Client: The target is a Cro/CI family transcriptional regulator from Burkholderiales, or possibly one domain of it.

Target sequence: MHILKNWLDGERGRGVRLAKHLNVPPSFVTKMATGERPIPFEHGAPIEAFTEQVVTRRELFPNDWLRVWPELAEALDEEEAKQVHLVGAEAAGPQGVAHG

My starting design, a 94-residue minibinder: MEAKEIVRKLIEKFAKAPDGEVEEVVKEILREIIKALESMPEDVIMRFVIEVQSELRKFVRKNVKDEKAIEDFYDLLVDLDEEALKMIKKKSEQ

Predicted structure:
């Protein structure tokens, strides 16, 4: 959970403001940032939005994000599909299928 | 919508419980939610759990001032994460 702690330490008052954004006591934000308390999945999107995507759901939940937010994998797949489409056109040239 | 209804019913049970029994009420809430998860398709479970968590947090923030009780409810949110993941794994193995 170091990325959340680093974000909070970057400016005074971030912890209190995040606590208001999440509707939780400020001590809970401190404990989540230090790893003393787990972060509930429900907090993932609000934290990501509050930090303007500096702290992402994937970073908050590295082992679980795929199952919790499968739509995030869909977004990555679409981006990868665009890259594969472009690479596929280029790959047809360099693989010696050059008839190329 | 369904999550709001389930949480509302569970909150009514909580409102009737004496303050000294919050931990037992939280355990009952967990059991009831797990029962609901058993009837849900795998791909609906996590969205439902997050909606339930959101409604519980809103209720606690508005209505619960005792810090020990707040901690018990927060532990419930974390327990729900674990139970949701277990249920998803169980259904994927069936």
């Amino acid at each position: 959970m170091h990325i959340l702690k680093n974000w909070l330490d970057g400016e005074r008052g971030r912890g209190v403001r995040l606590a208001k954004h999440l509707n939780v006591p400020p001590s809970f934000v401190t404990k989540m940032a230090t790893g003393e308390r787990p972060i509930p999945f429900e907090h993932g999107a609000p934290i990501e939005a509050f930090t303007e995507q500096v702290v992402t759901r994937r970073e908050l939940f590295p082992n679980d994000w795929l199952r919790v937010w499968p739509e995030l994998a869909e977004a990555l797949d679409e981006e990868e599909a665009k890259q594969v489409h472009l690479v596929g056109a280029e790959a047809a040239g360099p693989q010696g299928v050059a008839h190329g | 919508m369904e999550a709001k209804e389930i949480v509302r019913k569970l909150i009514e049970k909580f409102a009737k419980a004496p303050d000294g029994e919050v931990e037992e009420v939280v355990k009952e809430i967990l059991r009831e939610i797990i029962k609901a998860l058993e009837s849900m398709p795998e791909d609906v479970i996590m969205r439902f759990v997050i909606e339930v968590q959101s409604e519980l947090r809103k209720f606690v923030r508005k209505n619960v001032k005792d810090e020990k009780a707040i901690e018990d409810f927060y532990d419930l949110l974390v327990d729900l994460d674990e139970e949701a993941l277990k249920m998803i794994k169980k259904k994927s193995e069936q």

What is the site like?

Consultant: It spans helices and loops, with hydrophobic target residues such as Phe28, Phe41 and Val68 among the charged Arg37, Glu42 and Arg67. Every structure and binding outcome we discuss is computed, not measured.

Client: Binder Gln53 and Arg57 contact target Glu42, and binder Glu71 pairs with target Arg37. Is the design a worse binder after Q53R, R57M and E71R?

Consultant: Yes, it is predicted to bind far worse, with no reliable placement on the target. Removing the salt bridges of binder Arg57 and Glu71 may be responsible. The starting design remains our baseline.

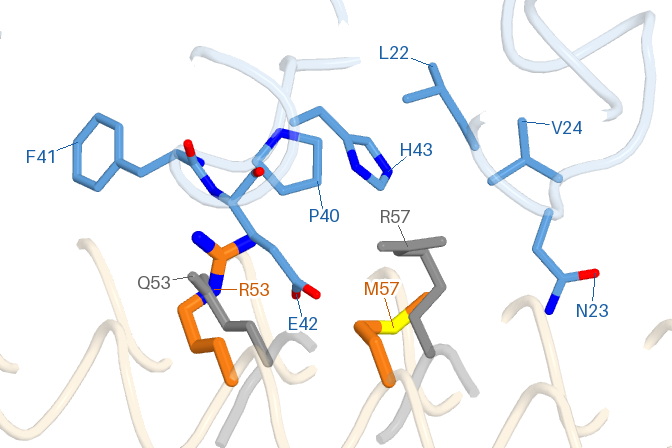
Q53R and R57M near target Leu22 and Glu42, with old side chains gray, new ones orange and target residues blue. In every panel, a dashed line is a polar contact in that particular model; a bond that most other predictions lack is treated as absent in the text.

Client: Binder Tyr74 lies against target Phe28 and Pro40, and binder Leu77 and Asp81 also touch that proline. Is the Y74W, L77V, D81F variant predicted to bind more strongly?

Consultant: No, it appears far weaker, and its docking is uncertain. The larger rings may crowd the interface, but I can't single out an edit.

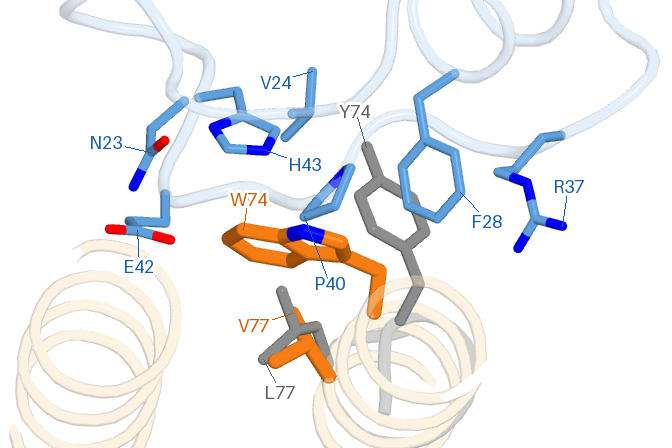
Y74W and L77V near target Phe28, Arg37 and Pro40.

Client: Binder Gln53 and Ser54 meet target Glu42, while binder Asp81 hydrogen-bonds to target Phe41's backbone. What are Q53K, S54F and D81Y likely to do to binding?

Consultant: Greatly diminish it, by prediction, with no trustworthy pose. Again an aromatic replaces Asp81, so losing its backbone bond is one suspect.

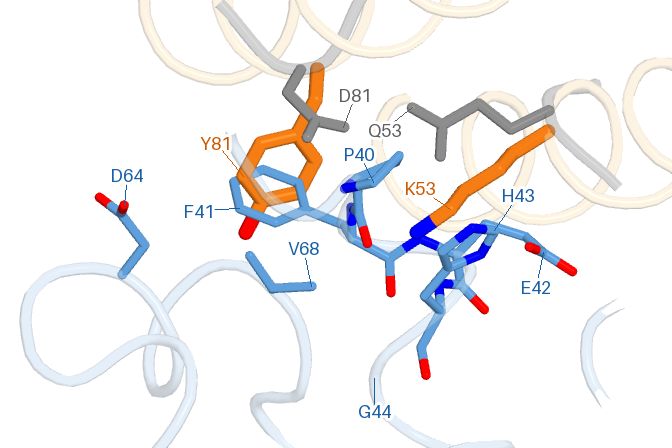
D81Y and Q53K overlaid on the earlier pose, near target Phe41 and Glu42.

Client: Binder Ser54 rests against target Glu42. Can you tell me whether S54T improves or worsens binding?

Consultant: Neither; the prediction looks neutral. Threonine adds a hydrogen bond to that glutamate, perhaps only replacing one to water. The baseline stays.

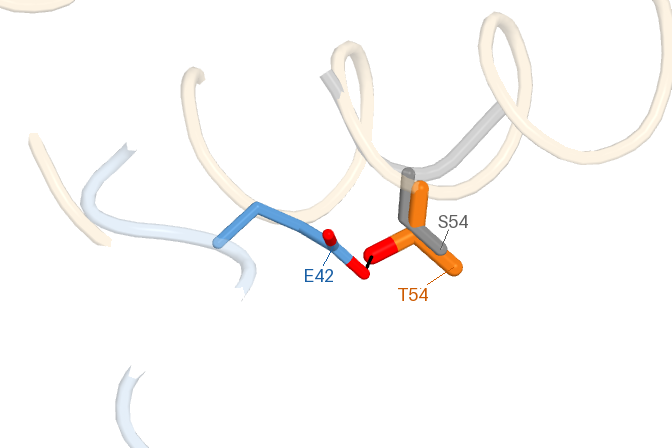
S54T beside target Glu42.

Client: Binder Met46 touches target Phe41 and Val68, and binder Val78 touches target Pro38. Before I order M46W with V78P, do they hurt binding?

Consultant: Yes, predicted binding suffers. Both positions keep their partners, so the contacts don't explain it. Proline may strain the binder's fourth helix, or tryptophan may fit awkwardly.

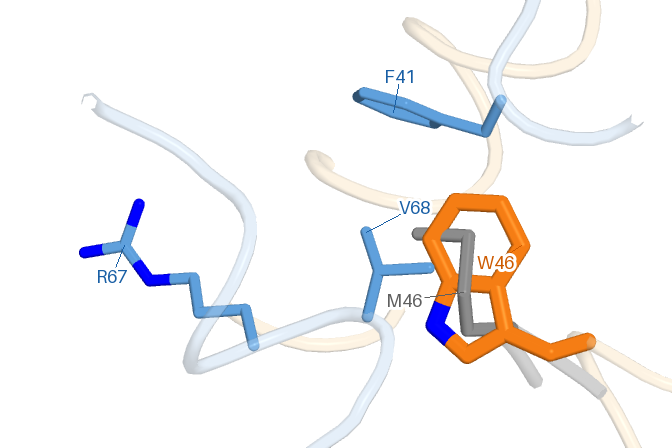
M46W near target Phe41, Arg67 and Val68.

Client: Binder Glu71 and Tyr74 both contact target Phe28 and Arg37. Is binding worse than the baseline's after E71L and Y74K?

Consultant: Yes, it is modelled as worse. Leucine meets target Pro25 and Phe28, and lysine bonds to target Leu22's backbone, but neither engages Arg37. The lost salt bridge and aromatic packing probably outweigh those gains.

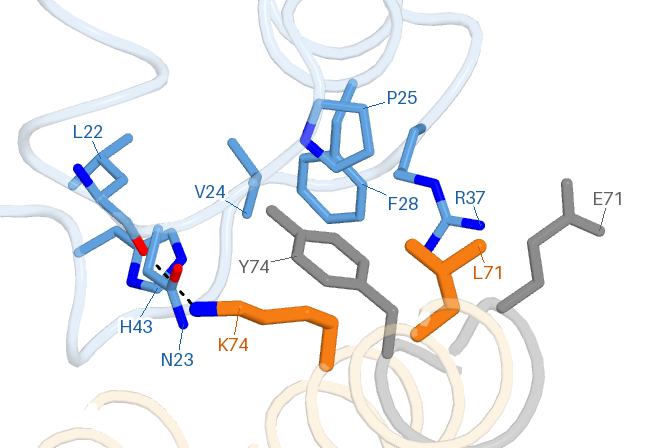
Y74K and E71L near target Leu22, Phe28 and Arg37.

Client: Binder Ile70 leans on target Phe28. Is the I70F variant predicted to bind more strongly?

Consultant: No, it appears comparable. The ring also reaches target Pro25, but extra hydrophobic contact here seems to add little, and the edit isn't kept.

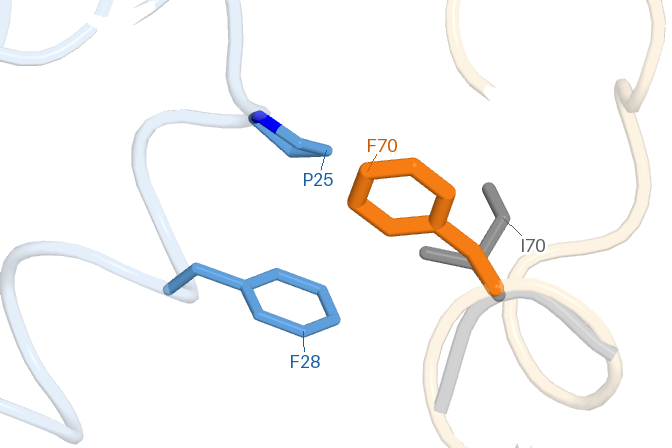
I70F near target Pro25 and Phe28, with the old binder overlaid on the new pose.

Client: Binder Gln53 bonds to target Glu42's backbone, and binder Glu71 pairs with target Arg37. What are Q53H and E71A likely to do?

Consultant: They're expected to diminish binding. Histidine sits against target Pro40 and Glu42 without that bond, while binder Leu77 and Asp81 lose touch with the proline. Alanine also gives up the salt bridge, plausibly part of the cost.

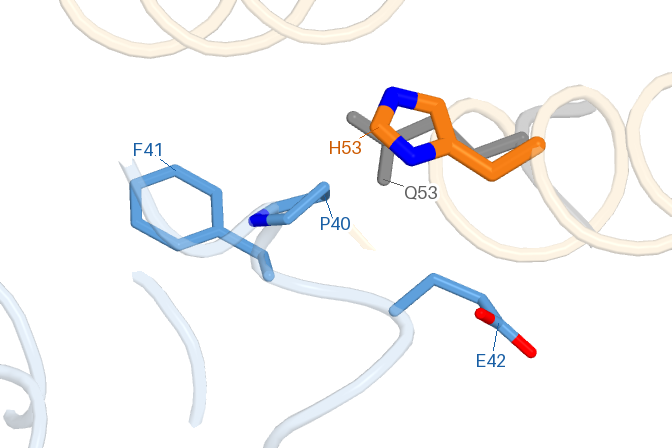
Q53H near target Pro40, Phe41 and Glu42.

Client: Does Q53A alone, removing that same bond to target Glu42, improve or worsen binding?

Consultant: It improves predicted binding, and Q53A joins the baseline. Alanine still touches Glu42, so the bond seems dispensable. No new contact explains the gain; a small, helix-favoring residue may simply sit more comfortably here.

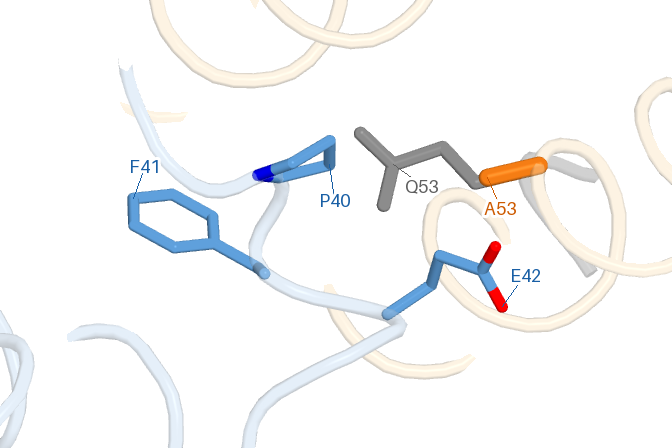
Q53A near target Pro40, Phe41 and Glu42.

Client: Binder Ile70 contacts target Phe28, and binder Ile88 only grazes target Arg67. Before I70Q and I88H go on the order sheet, do they hurt binding?

Consultant: No, they're predicted to help, and both carry forward. Glutamine makes little contact, but histidine lies against Arg67 and hydrogen-bonds to it. Binder Glu71 also gains a salt bridge to target Lys31. These polar contacts may explain the gain, though neither edit is tested alone.

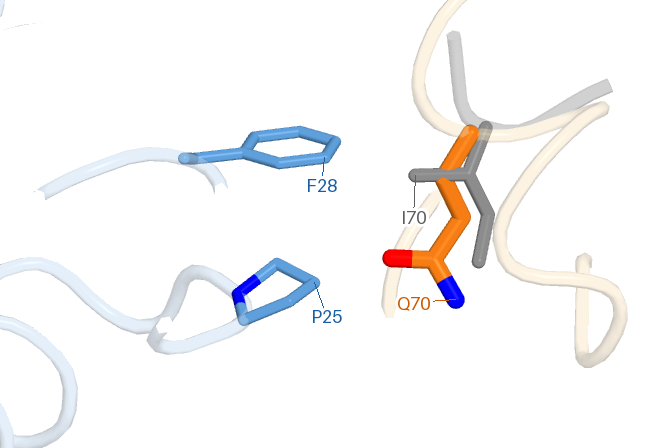
I70Q near target Pro25 and Phe28.

Client: Binder Ser54 now just brushes target Glu42. Binder Arg57 pairs with that glutamate and bonds to target Leu22's backbone, while binder Arg61 bonds to target Asn23. Is binding worse after S54L, R57N and R61S?

Consultant: No, it is predicted to be better, making this the baseline. Leucine packs against Glu42, asparagine bonds to the backbones of Leu22 and Asn23, and serine still touches Asn23. Shorter polar side chains may be cheaper to immobilize than arginines, offsetting the lost salt bridge, but the credit belongs to the set.

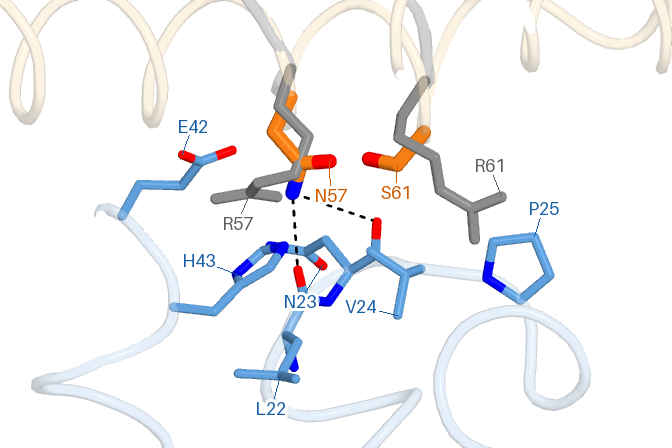
R57N and R61S near target Leu22, Asn23 and Glu42.

Client: Binder Glu93 has no consistent target contact. Is the E93A variant predicted to bind more strongly?

Consultant: No, it appears comparable, probably because alanine also stays clear of the target. The baseline is unchanged.

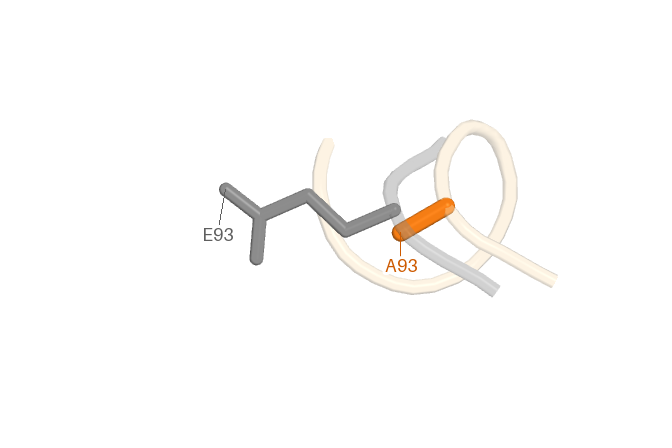
E93A, with no target residue close enough to show.

Client: Binder Glu71 pairs with target Arg37, and binder Leu85 sits against target Phe41 and Arg67. What are E71L and L85F likely to do?

Consultant: Sharply diminish predicted binding. The new leucine touches target Phe28, and phenylalanine adds target Asp64 and Val68, but the salt bridge disappears. Each variant so far that removes this negative charge fares worse, which suggests it matters, although other edits always accompany the loss.

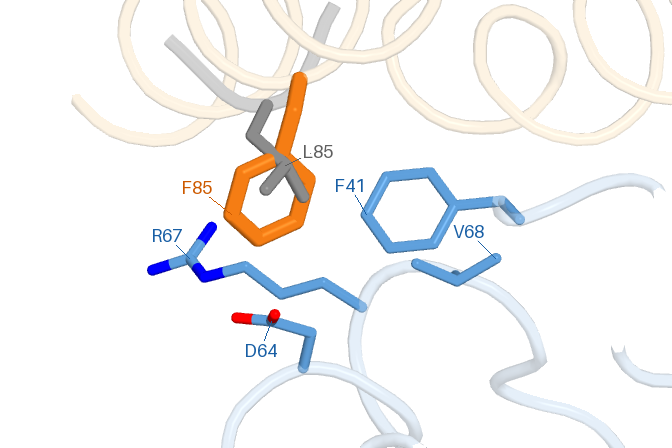
L85F near target Phe41, Asp64, Arg67 and Val68.

Client: Binder Ile50 contacts target Phe41, Glu42 and Trp69. Binder Tyr74 touches target Pro25 and Phe28, and binder His88 bonds to target Arg67. Do I50M, Y74F and H88L improve or worsen binding?

Consultant: They worsen it greatly in the prediction. Methionine adds target Val68, phenylalanine loses Pro25, and leucine touches Arg67 without hydrogen bonding. Both losses could contribute.

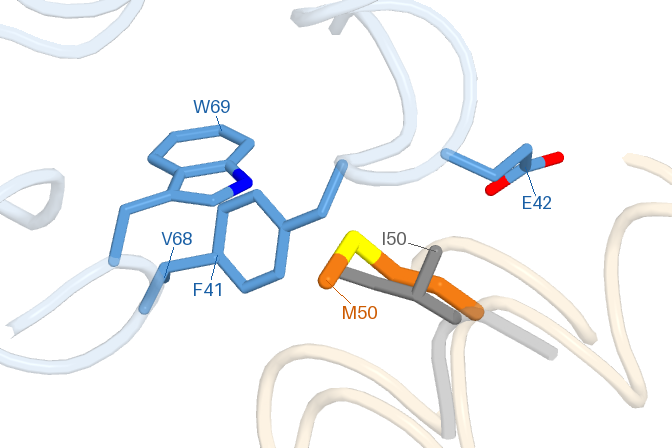
I50M near target Phe41, Glu42, Val68 and Trp69.

Client: Binder Met46 lies against target Phe41 and Val68. Before I order M46E, does it hurt binding?

Consultant: Yes, predicted binding suffers badly. Glutamate keeps Val68 but loses Phe41, and binder His88 loses its bond to target Arg67. This hydrophobic patch probably tolerates a negative charge poorly.

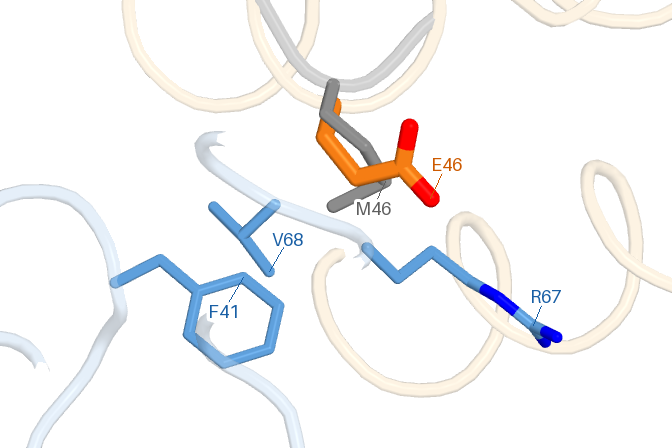
M46E near target Phe41, Arg67 and Val68.

Client: Back to binder Ile50, against target Phe41, Glu42 and Trp69. Is binding worse after I50M alone?

Consultant: Yes, it is modelled as worse, despite keeping those partners and adding target Val68. Branched isoleucine may fit better than flexible methionine. The drop is smaller than with Y74F and H88L included, suggesting that pair carries its own cost.

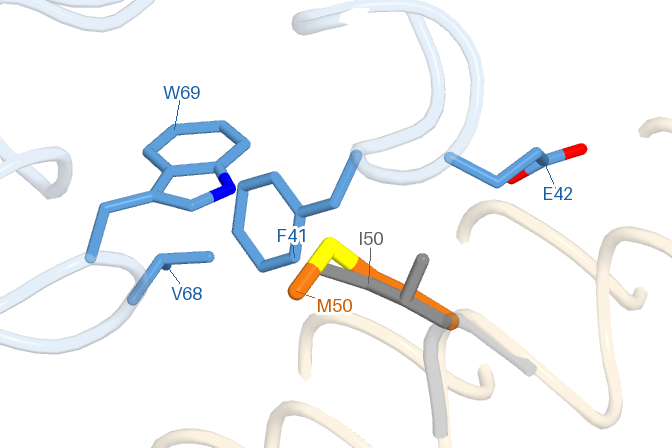
I50M alone, near target Phe41, Val68 and Trp69.

Client: Binder Lys35 makes no lasting target contact, and binder Leu77 only skims target Glu42. Is the K35S, L77A variant predicted to bind more strongly?

Consultant: No, it appears comparable, so neither edit is kept. Alanine meets target Pro40 and binder Tyr74 gains packing, while binder Asn57 loses its bond to target Asn23. These shifts may cancel out.

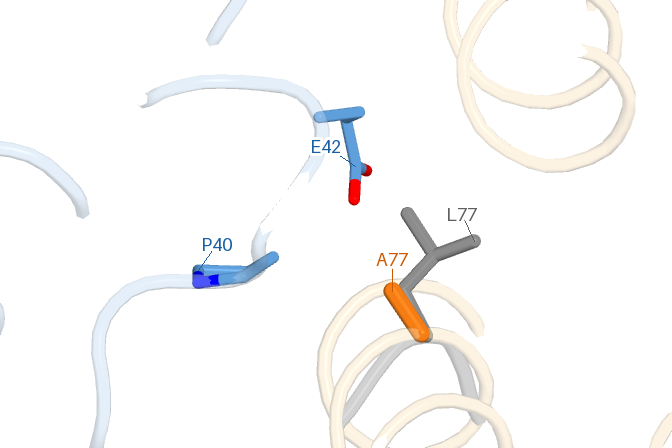
L77A near target Pro40 and Glu42, with the old binder overlaid on the new pose.

Client: Binder Ile50 sits against target Phe41 and Trp69, binder Glu71 pairs with target Arg37, and binder Leu77 grazes target Glu42. What are I50K, E71D and L77V likely to do?

Consultant: They're expected to diminish binding. Lysine adds a bond to target Val68's backbone, aspartate keeps the salt bridge, and valine touches target Pro40. However, binder Asp75 loses its own bridge to Arg37. That loss, or placing lysine's charge among hydrophobic residues, may be the cause.

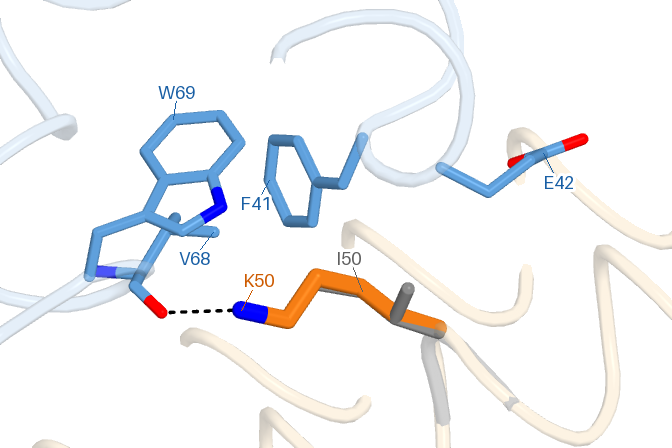
I50K near target Phe41, Glu42, Val68 and Trp69.

Client: Binder Ala53 touches target Glu42, which binder Leu77 hardly reaches, and binder Asn57 bonds to the target backbone at Leu22 and Asn23. Do A53N, N57F and L77R improve or worsen binding?

Consultant: They worsen predicted binding severely. The new asparagine still touches Glu42 and arginine forms a salt bridge with it, but phenylalanine trades the backbone bonds for packing. Losing those bonds, or enlarging position 53 again, may outweigh the new charge pair.

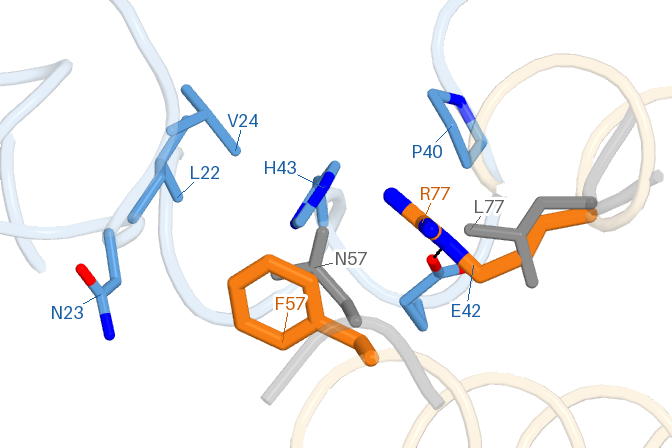
N57F and L77R near target Leu22, Asn23 and Glu42.

Client: Which design comes out best overall?

Consultant: The one carrying Q53A, S54L, R57N, R61S, I70Q and I88H. It is predicted to bind far better than the start, with a confidently modelled interface.

Its sequence: MEAKEIVRKLIEKFAKAPDGEVEEVVKEILREIIKALESMPEDVIMRFVIEVALELNKFVSKNVKDEKAQEDFYDLLVDLDEEALKMHKKKSEQ

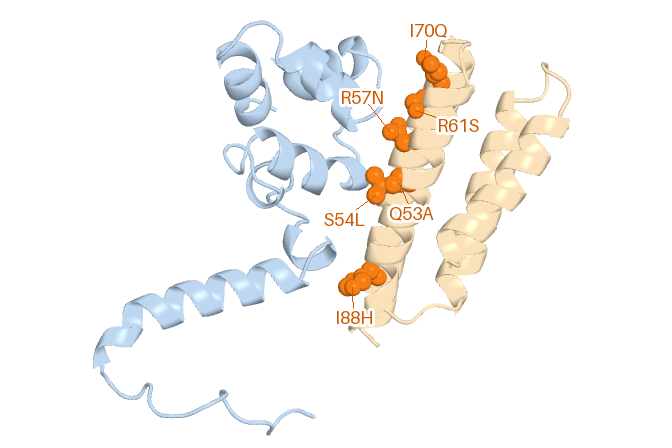
The final complex, with the target pale blue, the binder pale orange and side chains that differ from the start as orange spheres.

Client: So what does this target want from a binder?

Consultant: The predictions favor hydrophobic packing around target Phe41 from binder Met46, Ile50 and Leu85, with a small alanine at 53 beside target Glu42. Single edits support the choices at 46, 50 and 53.

The remaining preferences come from combined edits and modelled contacts, so they are less certain. They point to acids at binder positions 71 and 75 facing target Arg37, leucine at 54 against target Glu42, and tyrosine at 74 against target Phe28. For hydrogen bonds, they favor binder Asn57 and Asp81 reaching the target backbone, and binder His88 reaching target Arg67.

They argue against charge at binder position 46 and methionine at 50, and more tentatively against lysine at 50, aromatics at 57 or 81, proline at 78, and losing the acid at 71. Extra contacts alone are a poor guide: several variants gain them with no improvement in predicted binding.